# Reading a minibinder's interface with an N-acetyltransferase domain

The starting design is a 94-residue minibinder that rests helices 1, 4 and 5 against its target, an N-acetyltransferase domain-containing protein. Every structure and every verdict on binding here comes from computation, not measurement.

Target sequence: MIETKRLILRQWKESDFEPFIIMGLDQDVMQFFPNLLTPQESLNLIQKISSLIHEKSWGFWAVELKESHQFIGFIGLHSQPEQFDFSPCVEIGWRLAKEFWKQGYATEGAKAVLDYGFNILNLDKIVSFTATINTPSQAVMEKLGMQKFKNFEHPKVPLHHELRAHVLYEITNTYSSKS

Starting design: SSSNVEGVDLEEVWKGLKRKLDDAEVREYAEAMEEVLKLVKNPELKAKAEKIVEDFKNGKITLMQALVRNIVLMYLYGDVEAANAMIRVFLSMR

Predicted complex (target, then binder):
């Protein structure tokens, strides 16, 4: 569990399931992913993510507003062992419901997640990647102090799809132990 | 993509879930959900699911809210048959 000024990043609970299903059907939320999610696909994803948090004590945490107790999406870390030429790596990612965009929540939560990754997990580097046309998420990566490292083509997106071109950002731990 | 999986176009389902319904359509969709509720044997689950359908019929919640809430509820009670049937109603929206 991670706490910020306005946010609680926590394990998934039953009250998160309905709003997350709705997010997976929302074309604005999902515009930078090749597919919307069926209700079953969303529930399966929650099960996978919540199991990883149970096993590792970290992952893509459910995000709750302190003031209203509303679920607003997820922010967290995910291990990427083999999928990309830059694997193994740990990625930071977020997905928030549309009504909570442009309020600084992604940046606020992601800063706390980076601190957790560097100071609790002792990671040397954290990456983030998205479609090149996803300029809002790139703006968040830049506010986090991440730097663009390279462009690449996502191997699971069809060859001529507008979402195939991706950008990789990185941030390194300035306090990494030498020993 | 979701549009090619099992022959279902989720963008069309989303549009169908958002459109305004007339009184006949409200009755039609309420009846479809009530048919699914006949599969439910657990009386606590059935009572909760009936309340969700009633709230939809009375205009307190939207069709999307009613369908998704019933799907989640059936999933949490472990009633796979009812959950799958409710998902089929959900996926039939246009």
């Amino acid at each position: 569990m991670i706490e910020t000024k306005r946010l609680i990043l926590r394990q998934w609970k039953e009250s998160d399931f309905e709003p997350f299903i709705i997010m997976g059907l929302d074309q604005d939320v999902m515009q930078f992913f090749p597919n919307l999610l069926t209700p079953q696909e969303s529930l399966n994803l929650i099960q996978k993510i919540s199991s990883l948090i149970h096993e590792k004590s970290w992952g893509f945490w459910a995000v709750e507003l302190k003031e209203s107790h509303q679920f607003i999406g997820f922010i967290g870390l995910h291990s990427q062992p083999e999928q990309f030429d830059f694997s193994p790596c740990v990625e930071i990612g977020w997905r928030l419901a549309k009504e909570f965009w442009k309020q600084g929540y992604a940046t606020e939560g992601a800063k706390a997640v980076l601190d957790y990754g560097f100071n609790i997990l002792n990671l040397d580097k954290i990456v983030s990647f998205t479609a090149t046309i996803n300029t809002p998420s790139q703006a968040v990566m830049e506010k986090l102090g991440m730097q663009k490292f390279k462009n690449f083509e996502h191997p699971k997106v069809p060859l001529h799809h507008e979402l195939r071109a991706h950008v990789l950002y990185e941030i390194t731990n300035t306090y990494s132990s030498k020993s | 993509s979701s549009s090619n999986v099992e022959g279902v176009d989720l963008e069309e389902v989303w549009k169908g879930l958002k459109r305004k319904l007339d009184d006949a359509e409200v009755r039609e969709y309420a009846e479809a959900m009530e048919e699914v509720l006949k599969l439910v044997k657990n009386p606590e689950l059935k009572a909760k699911a009936e309340k969700i359908v009633e709230d939809f019929k009375n205009g307190k919640i939207t069709l999307m809210q009613a369908l998704v809430r019933n799907i989640v509820l059936m999933y949490l009670y472990g009633d796979v048959e009812a959950a799958n049937a409710m998902i089929r109603v959900f996926l039939s929206m246009r």

Binder helix 4 covers a helical surface that includes target F17, I21, P39 and L43, with binder R69 forming a salt bridge to target E18. Helix 1 lays L10 against the target's L36–T38 loop, and helix 5 brings F90 to target L25 and P39.

Each round makes one replacement in the parent, the best design so far. Residues belong to the binder unless marked as the target's.

## Helices 4 and 5 against the target's helices

Round 1. I87, on helix 5, only grazes target Q40. Would I87E help or hurt the interaction with the target?

Result: It is predicted to help greatly, and I87E joins the parent. Glutamate hydrogen-bonds to the backbone and side chain of target Q40, which isoleucine's hydrocarbon cannot do, and this probably explains the gain. Among other shifts, Y75 leaves target F17 and gains a hydrogen bond to target N44.

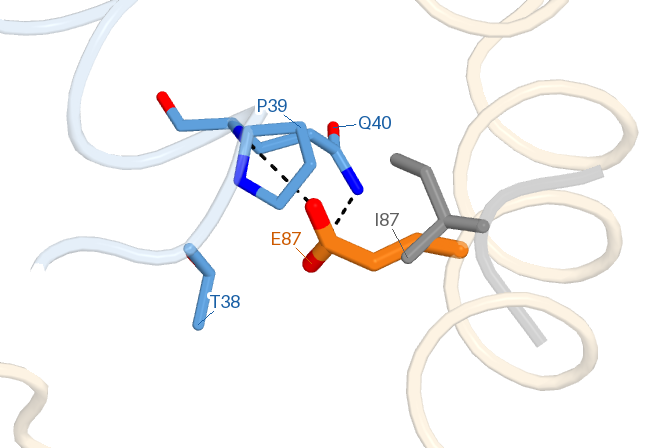
I87E beside target T38, P39 and Q40, with the old side chain gray, the new one orange and target residues blue. In every panel, a dashed line is a polar contact in that particular model; the description keeps to bonds found in a majority of the models.

Round 2. I71, on helix 4, sits against target P39. Does I71L compromise recognition of the target?

Result: Yes, predicted recognition suffers badly, so I71 stays. Leucine still meets target P39, but the binder shifts and L10 loses the target's L36–T38 loop. The side chains are equal in size, so isoleucine's branching near the backbone may be what seats the helix.

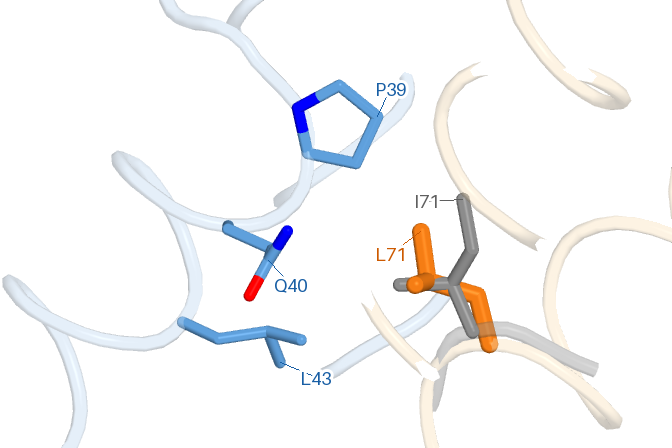
I71L with target P39, Q40 and L43.

Round 3. V72, also on helix 4, touches target F17 and L43. Is binding diminished in the V72I variant?

Result: No; predicted binding is enhanced, and V72I is carried forward. Isoleucine keeps those contacts and adds target E18 and I21, though Y75 loses a hydrogen bond to target Q47. The extra carbon seems to fill spare room in a largely hydrophobic patch.

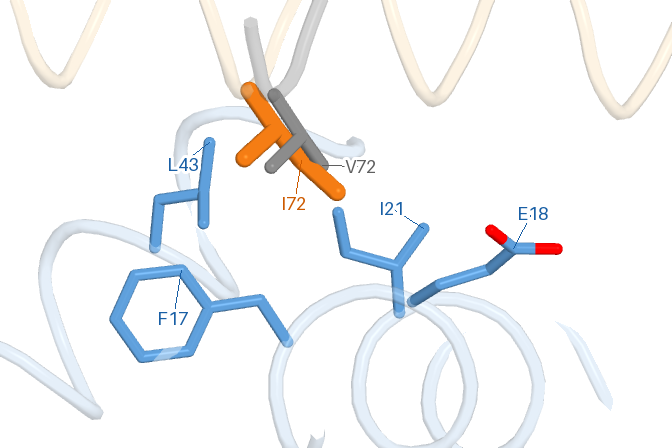
V72I among target F17, E18, I21 and L43.

Round 4. A83, on helix 5, lies just within reach of target Q40. Would A83Q help or hurt the interaction?

Result: It hurts in the prediction, so alanine remains. Glutamine makes no firmer contact with target Q40, and L10 comes away from the target's L36–T38 loop. The added bulk may disturb how the binder sits.

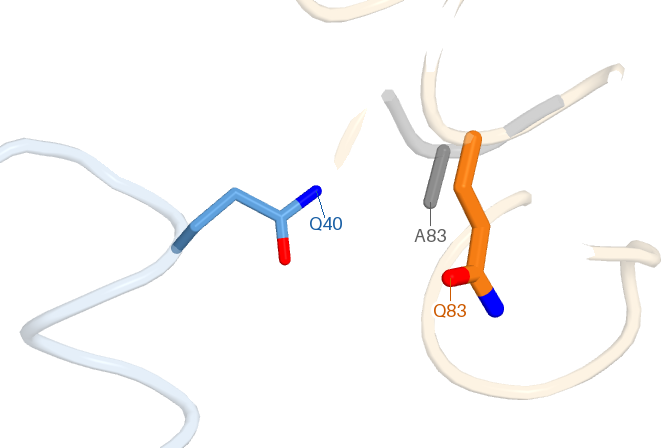
A83Q near target Q40.

## The binder's ends and the outskirts of the interface

Round 5. N4, in the N-terminal loop, touches target N35 and hydrogen-bonds to the backbone of target L36. Does N4Y compromise recognition?

Result: No, predicted recognition is essentially unaffected, and the parent keeps N4. Tyrosine holds on to target N35 without the hydrogen bond, suggesting that this bond contributes little.

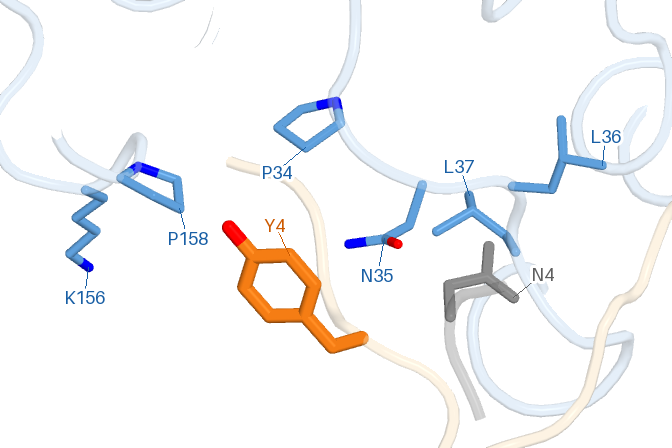
N4Y with target P34 through L37, K156 and P158.

Round 6. V80, on helix 5, has no lasting contact with the target. Is binding diminished in the V80D variant?

Result: Yes, computed binding is sharply diminished, and V80 stays. Aspartate does not engage the target either, yet L10 loses the target's L36–T38 loop. Local contacts do not explain this; perhaps a charge here unsettles the binder's own fold.

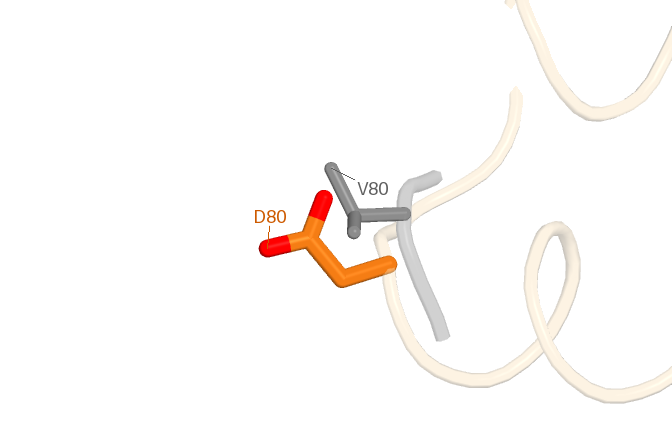
V80D, with no target residue close enough to draw.

Round 7. M93, in the C-terminal loop, likewise has no consistent partner on the target. Would M93V help or hurt the interaction?

Result: It is predicted to help, and M93V enters the parent. Valine also stays clear of the target, while S3, at the other end of the chain, gains contact with target N35. The effect appears indirect, and its cause is unclear.

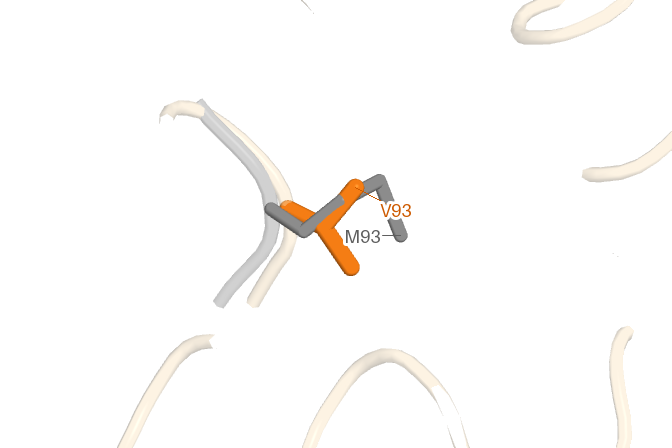
M93V, with no target residue near enough to appear.

## Around target L25 and the neighboring loops

Round 8. E11, on helix 1, rests against target Q27. Does E11D compromise recognition?

Result: No, modelled recognition is about the same, and E11 is retained. The shorter aspartate keeps the charge but only brushes target Q27 and L36, so close contact here seems dispensable.

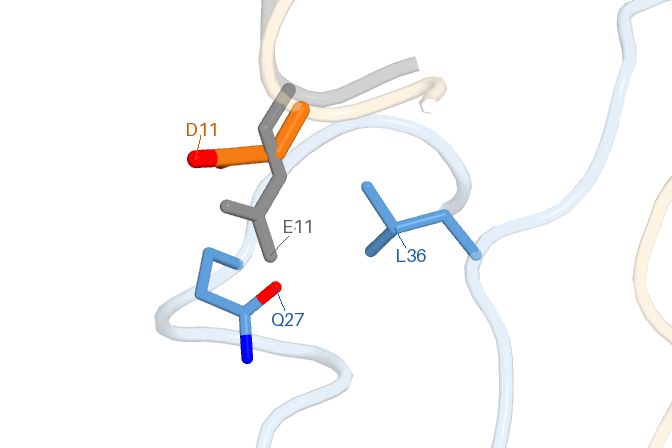
E11D beside target Q27 and L36.

Round 9. W14, on helix 1, covers target I22 and L25 in the parent. Is binding diminished in the W14M variant?

Result: No, predicted binding is about level, and the parent is unchanged. Methionine keeps only target L25, which L10 now also reaches, while V68 loses target E18. A flexible hydrophobic chain can apparently stand in for the large ring.

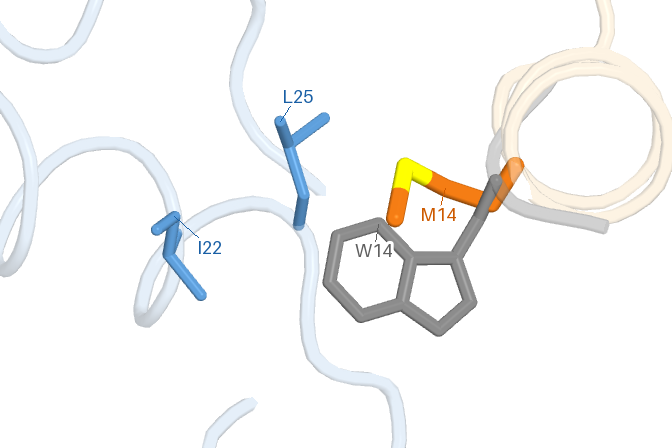
W14M with target I22 and L25.

Round 10. S3, in the N-terminal loop, contacts target N35 and L36 and hydrogen-bonds to the latter's backbone. Would S3F help or hurt the interaction?

Result: Neither, really, according to the prediction, so serine stays. Phenylalanine loses the hydrogen bond and merely skims target N35. As at position 4, the tail's bond to this loop seems to matter little.

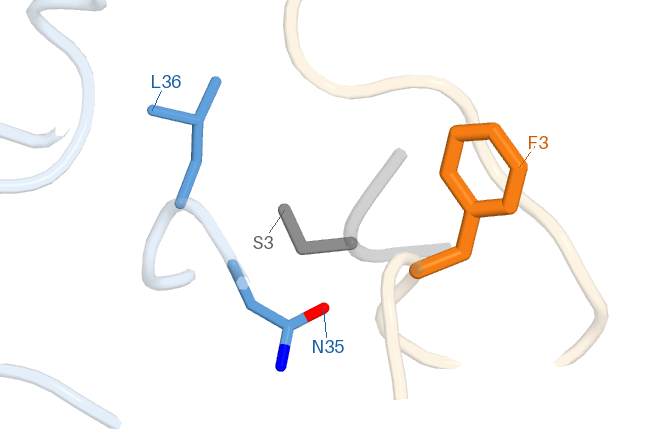
S3F near target N35 and L36.

Round 11. F90, on helix 5, spans target L25 and P39. Does F90L compromise recognition?

Result: No, computed recognition hardly changes, and F90 remains. Leucine gives up target L25 but keeps target P39, which E87 now also touches, amid other shifts along helix 1 and the tail. An aromatic ring appears unnecessary here.

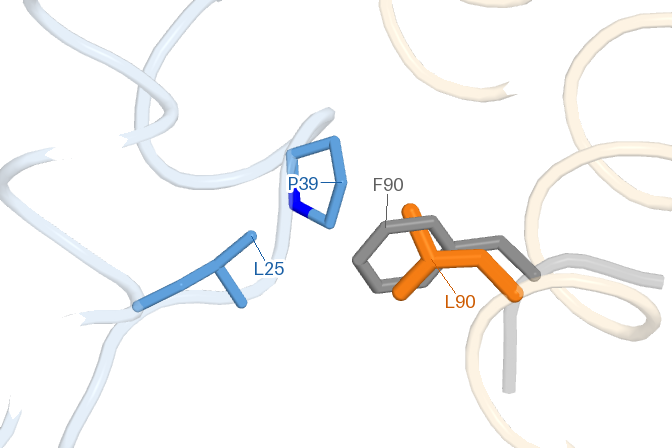
F90L with target L25 and P39.

Round 12. Back on helix 1, W14 lies against target I22 and L25. Is binding diminished in the W14Y variant?

Result: No, it is predicted to be much the same, and tryptophan stays. Tyrosine retains target L25, while both this position and M64 lose target I22. Together with W14M, this suggests that a sizeable side chain reaching target L25 is enough.

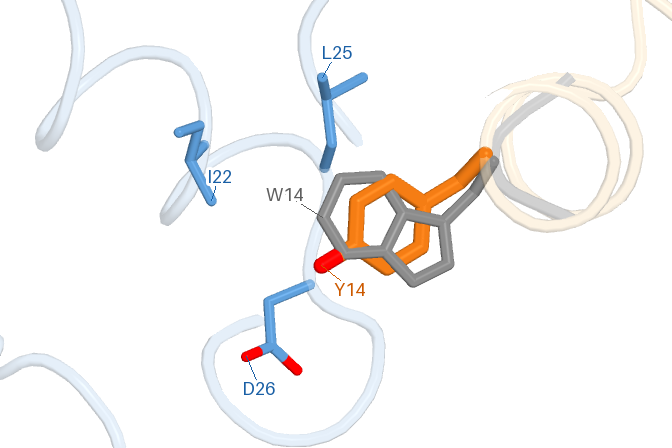
W14Y beside target I22, L25 and D26.

Round 13. The parent's F90 still bridges target L25 and P39. Would F90V help or hurt the interaction?

Result: It hurts the modelled interaction and is set aside. Valine loses target L25 and scarcely reaches target P39, and L10 loses target L37. Since leucine is tolerated, valine is probably too short to cover the proline ring.

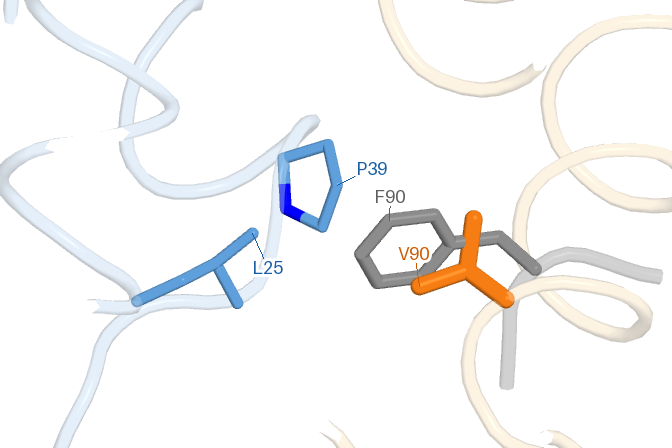
F90V with target L25 and P39.

## From target F17 to Q40

Round 14. I72, on helix 4, nestles among target F17, E18, I21 and L43. Does I72L compromise recognition?

Result: Yes, predicted recognition is compromised, so I72 stays. Leucine touches only target F17 and L43, as valine did; W14 also loses target I22, and V68 loses target E18. The site seems to prefer isoleucine's combination of length and branching near the backbone.

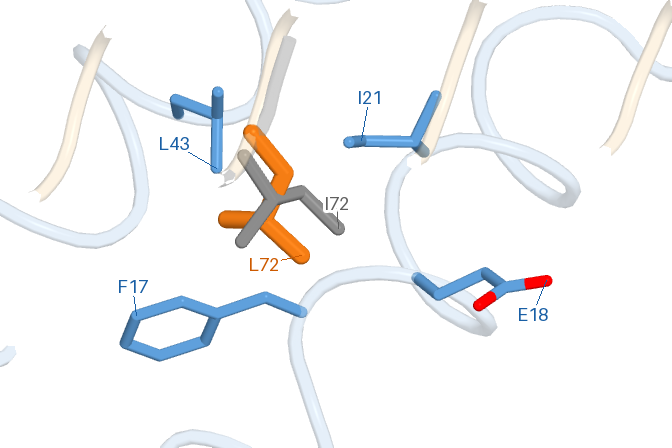
I72L among target F17, E18, I21 and L43.

Round 15. S3 lies along target N35 and L36, hydrogen-bonded to the target's backbone. Is binding diminished in the S3G variant?

Result: No, expected binding is about equal, and the parent keeps serine. Glycine makes only faint contact with target N35 and L36. With both a large ring and no side chain tolerated, this position appears permissive.

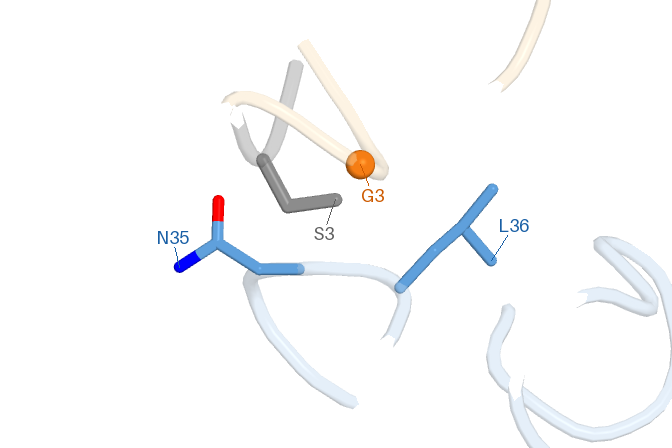
S3G near target N35 and L36.

Round 16. E87, on helix 5, hydrogen-bonds to the backbone and side chain of target Q40. Would E87L help or hurt the interaction?

Result: It is predicted to hurt, and glutamate stays. Leucine leans on target P39 but cannot form those bonds. Hydrogen bonds from N84 to target Q40 and from Y75 to target N44 also disappear. Both isoleucine and leucine trail glutamate, suggesting that this site rewards a polar partner.

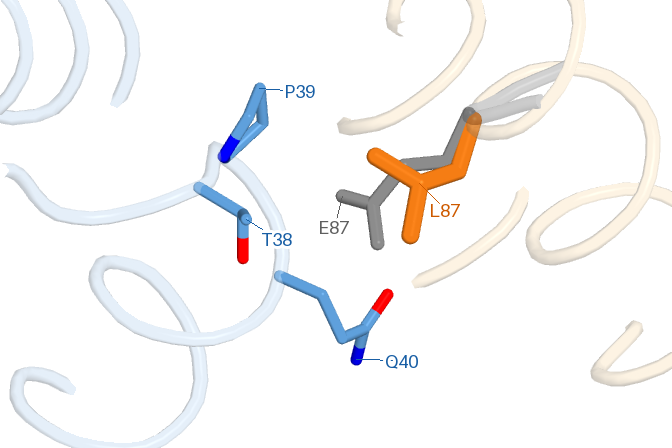
E87L beside target T38, P39 and Q40.

## The interface as a whole

The best design in the series is I87E/V72I/M93V. Its interface is modelled with confidence, and its predicted binding is far better than the starting design's.

Final design: SSSNVEGVDLEEVWKGLKRKLDDAEVREYAEAMEEVLKLVKNPELKAKAEKIVEDFKNGKITLMQALVRNIILMYLYGDVEAANAMERVFLSVR

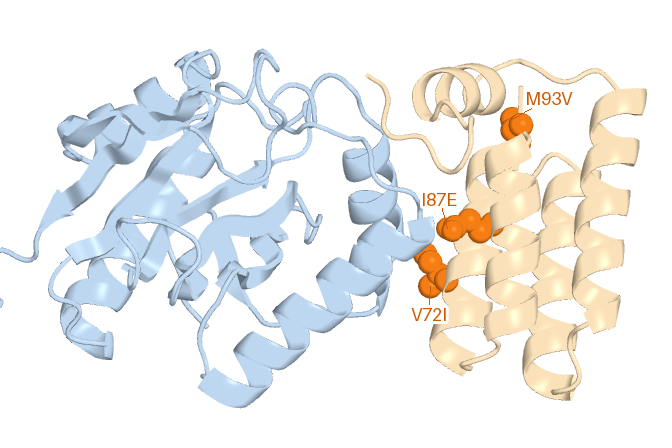
The final complex, with the target pale blue, the binder pale orange and the I87E/V72I/M93V side chains as orange spheres.

The predictions favor a closely fitted hydrophobic center on helix 4, with I71 against target P39 and I72 among target F17, E18, I21 and L43. On helix 5 they favor glutamate at 87, hydrogen-bonding to target Q40, and a hydrophobic side chain at 90 long enough to cover target P39, such as phenylalanine or leucine. Valine is preferred to methionine at 93, for unclear reasons.

L10, M64, V68, R69, Y75, L76 and N84 also line the interface, though none is varied here. L10 loses some or all of its hold on the target's L36–T38 loop in several poorer variants, so that contact looks worth preserving. Position 14 accepts tryptophan, methionine or tyrosine against target L25, and positions 3, 4 and 11 tolerate the replacements tried.

The predictions argue against leucine at 71 or 72, a hydrophobic residue at 87 and valine at 90. They also disfavor aspartate at 80 and glutamine at 83, even though those positions have little or no contact with the target.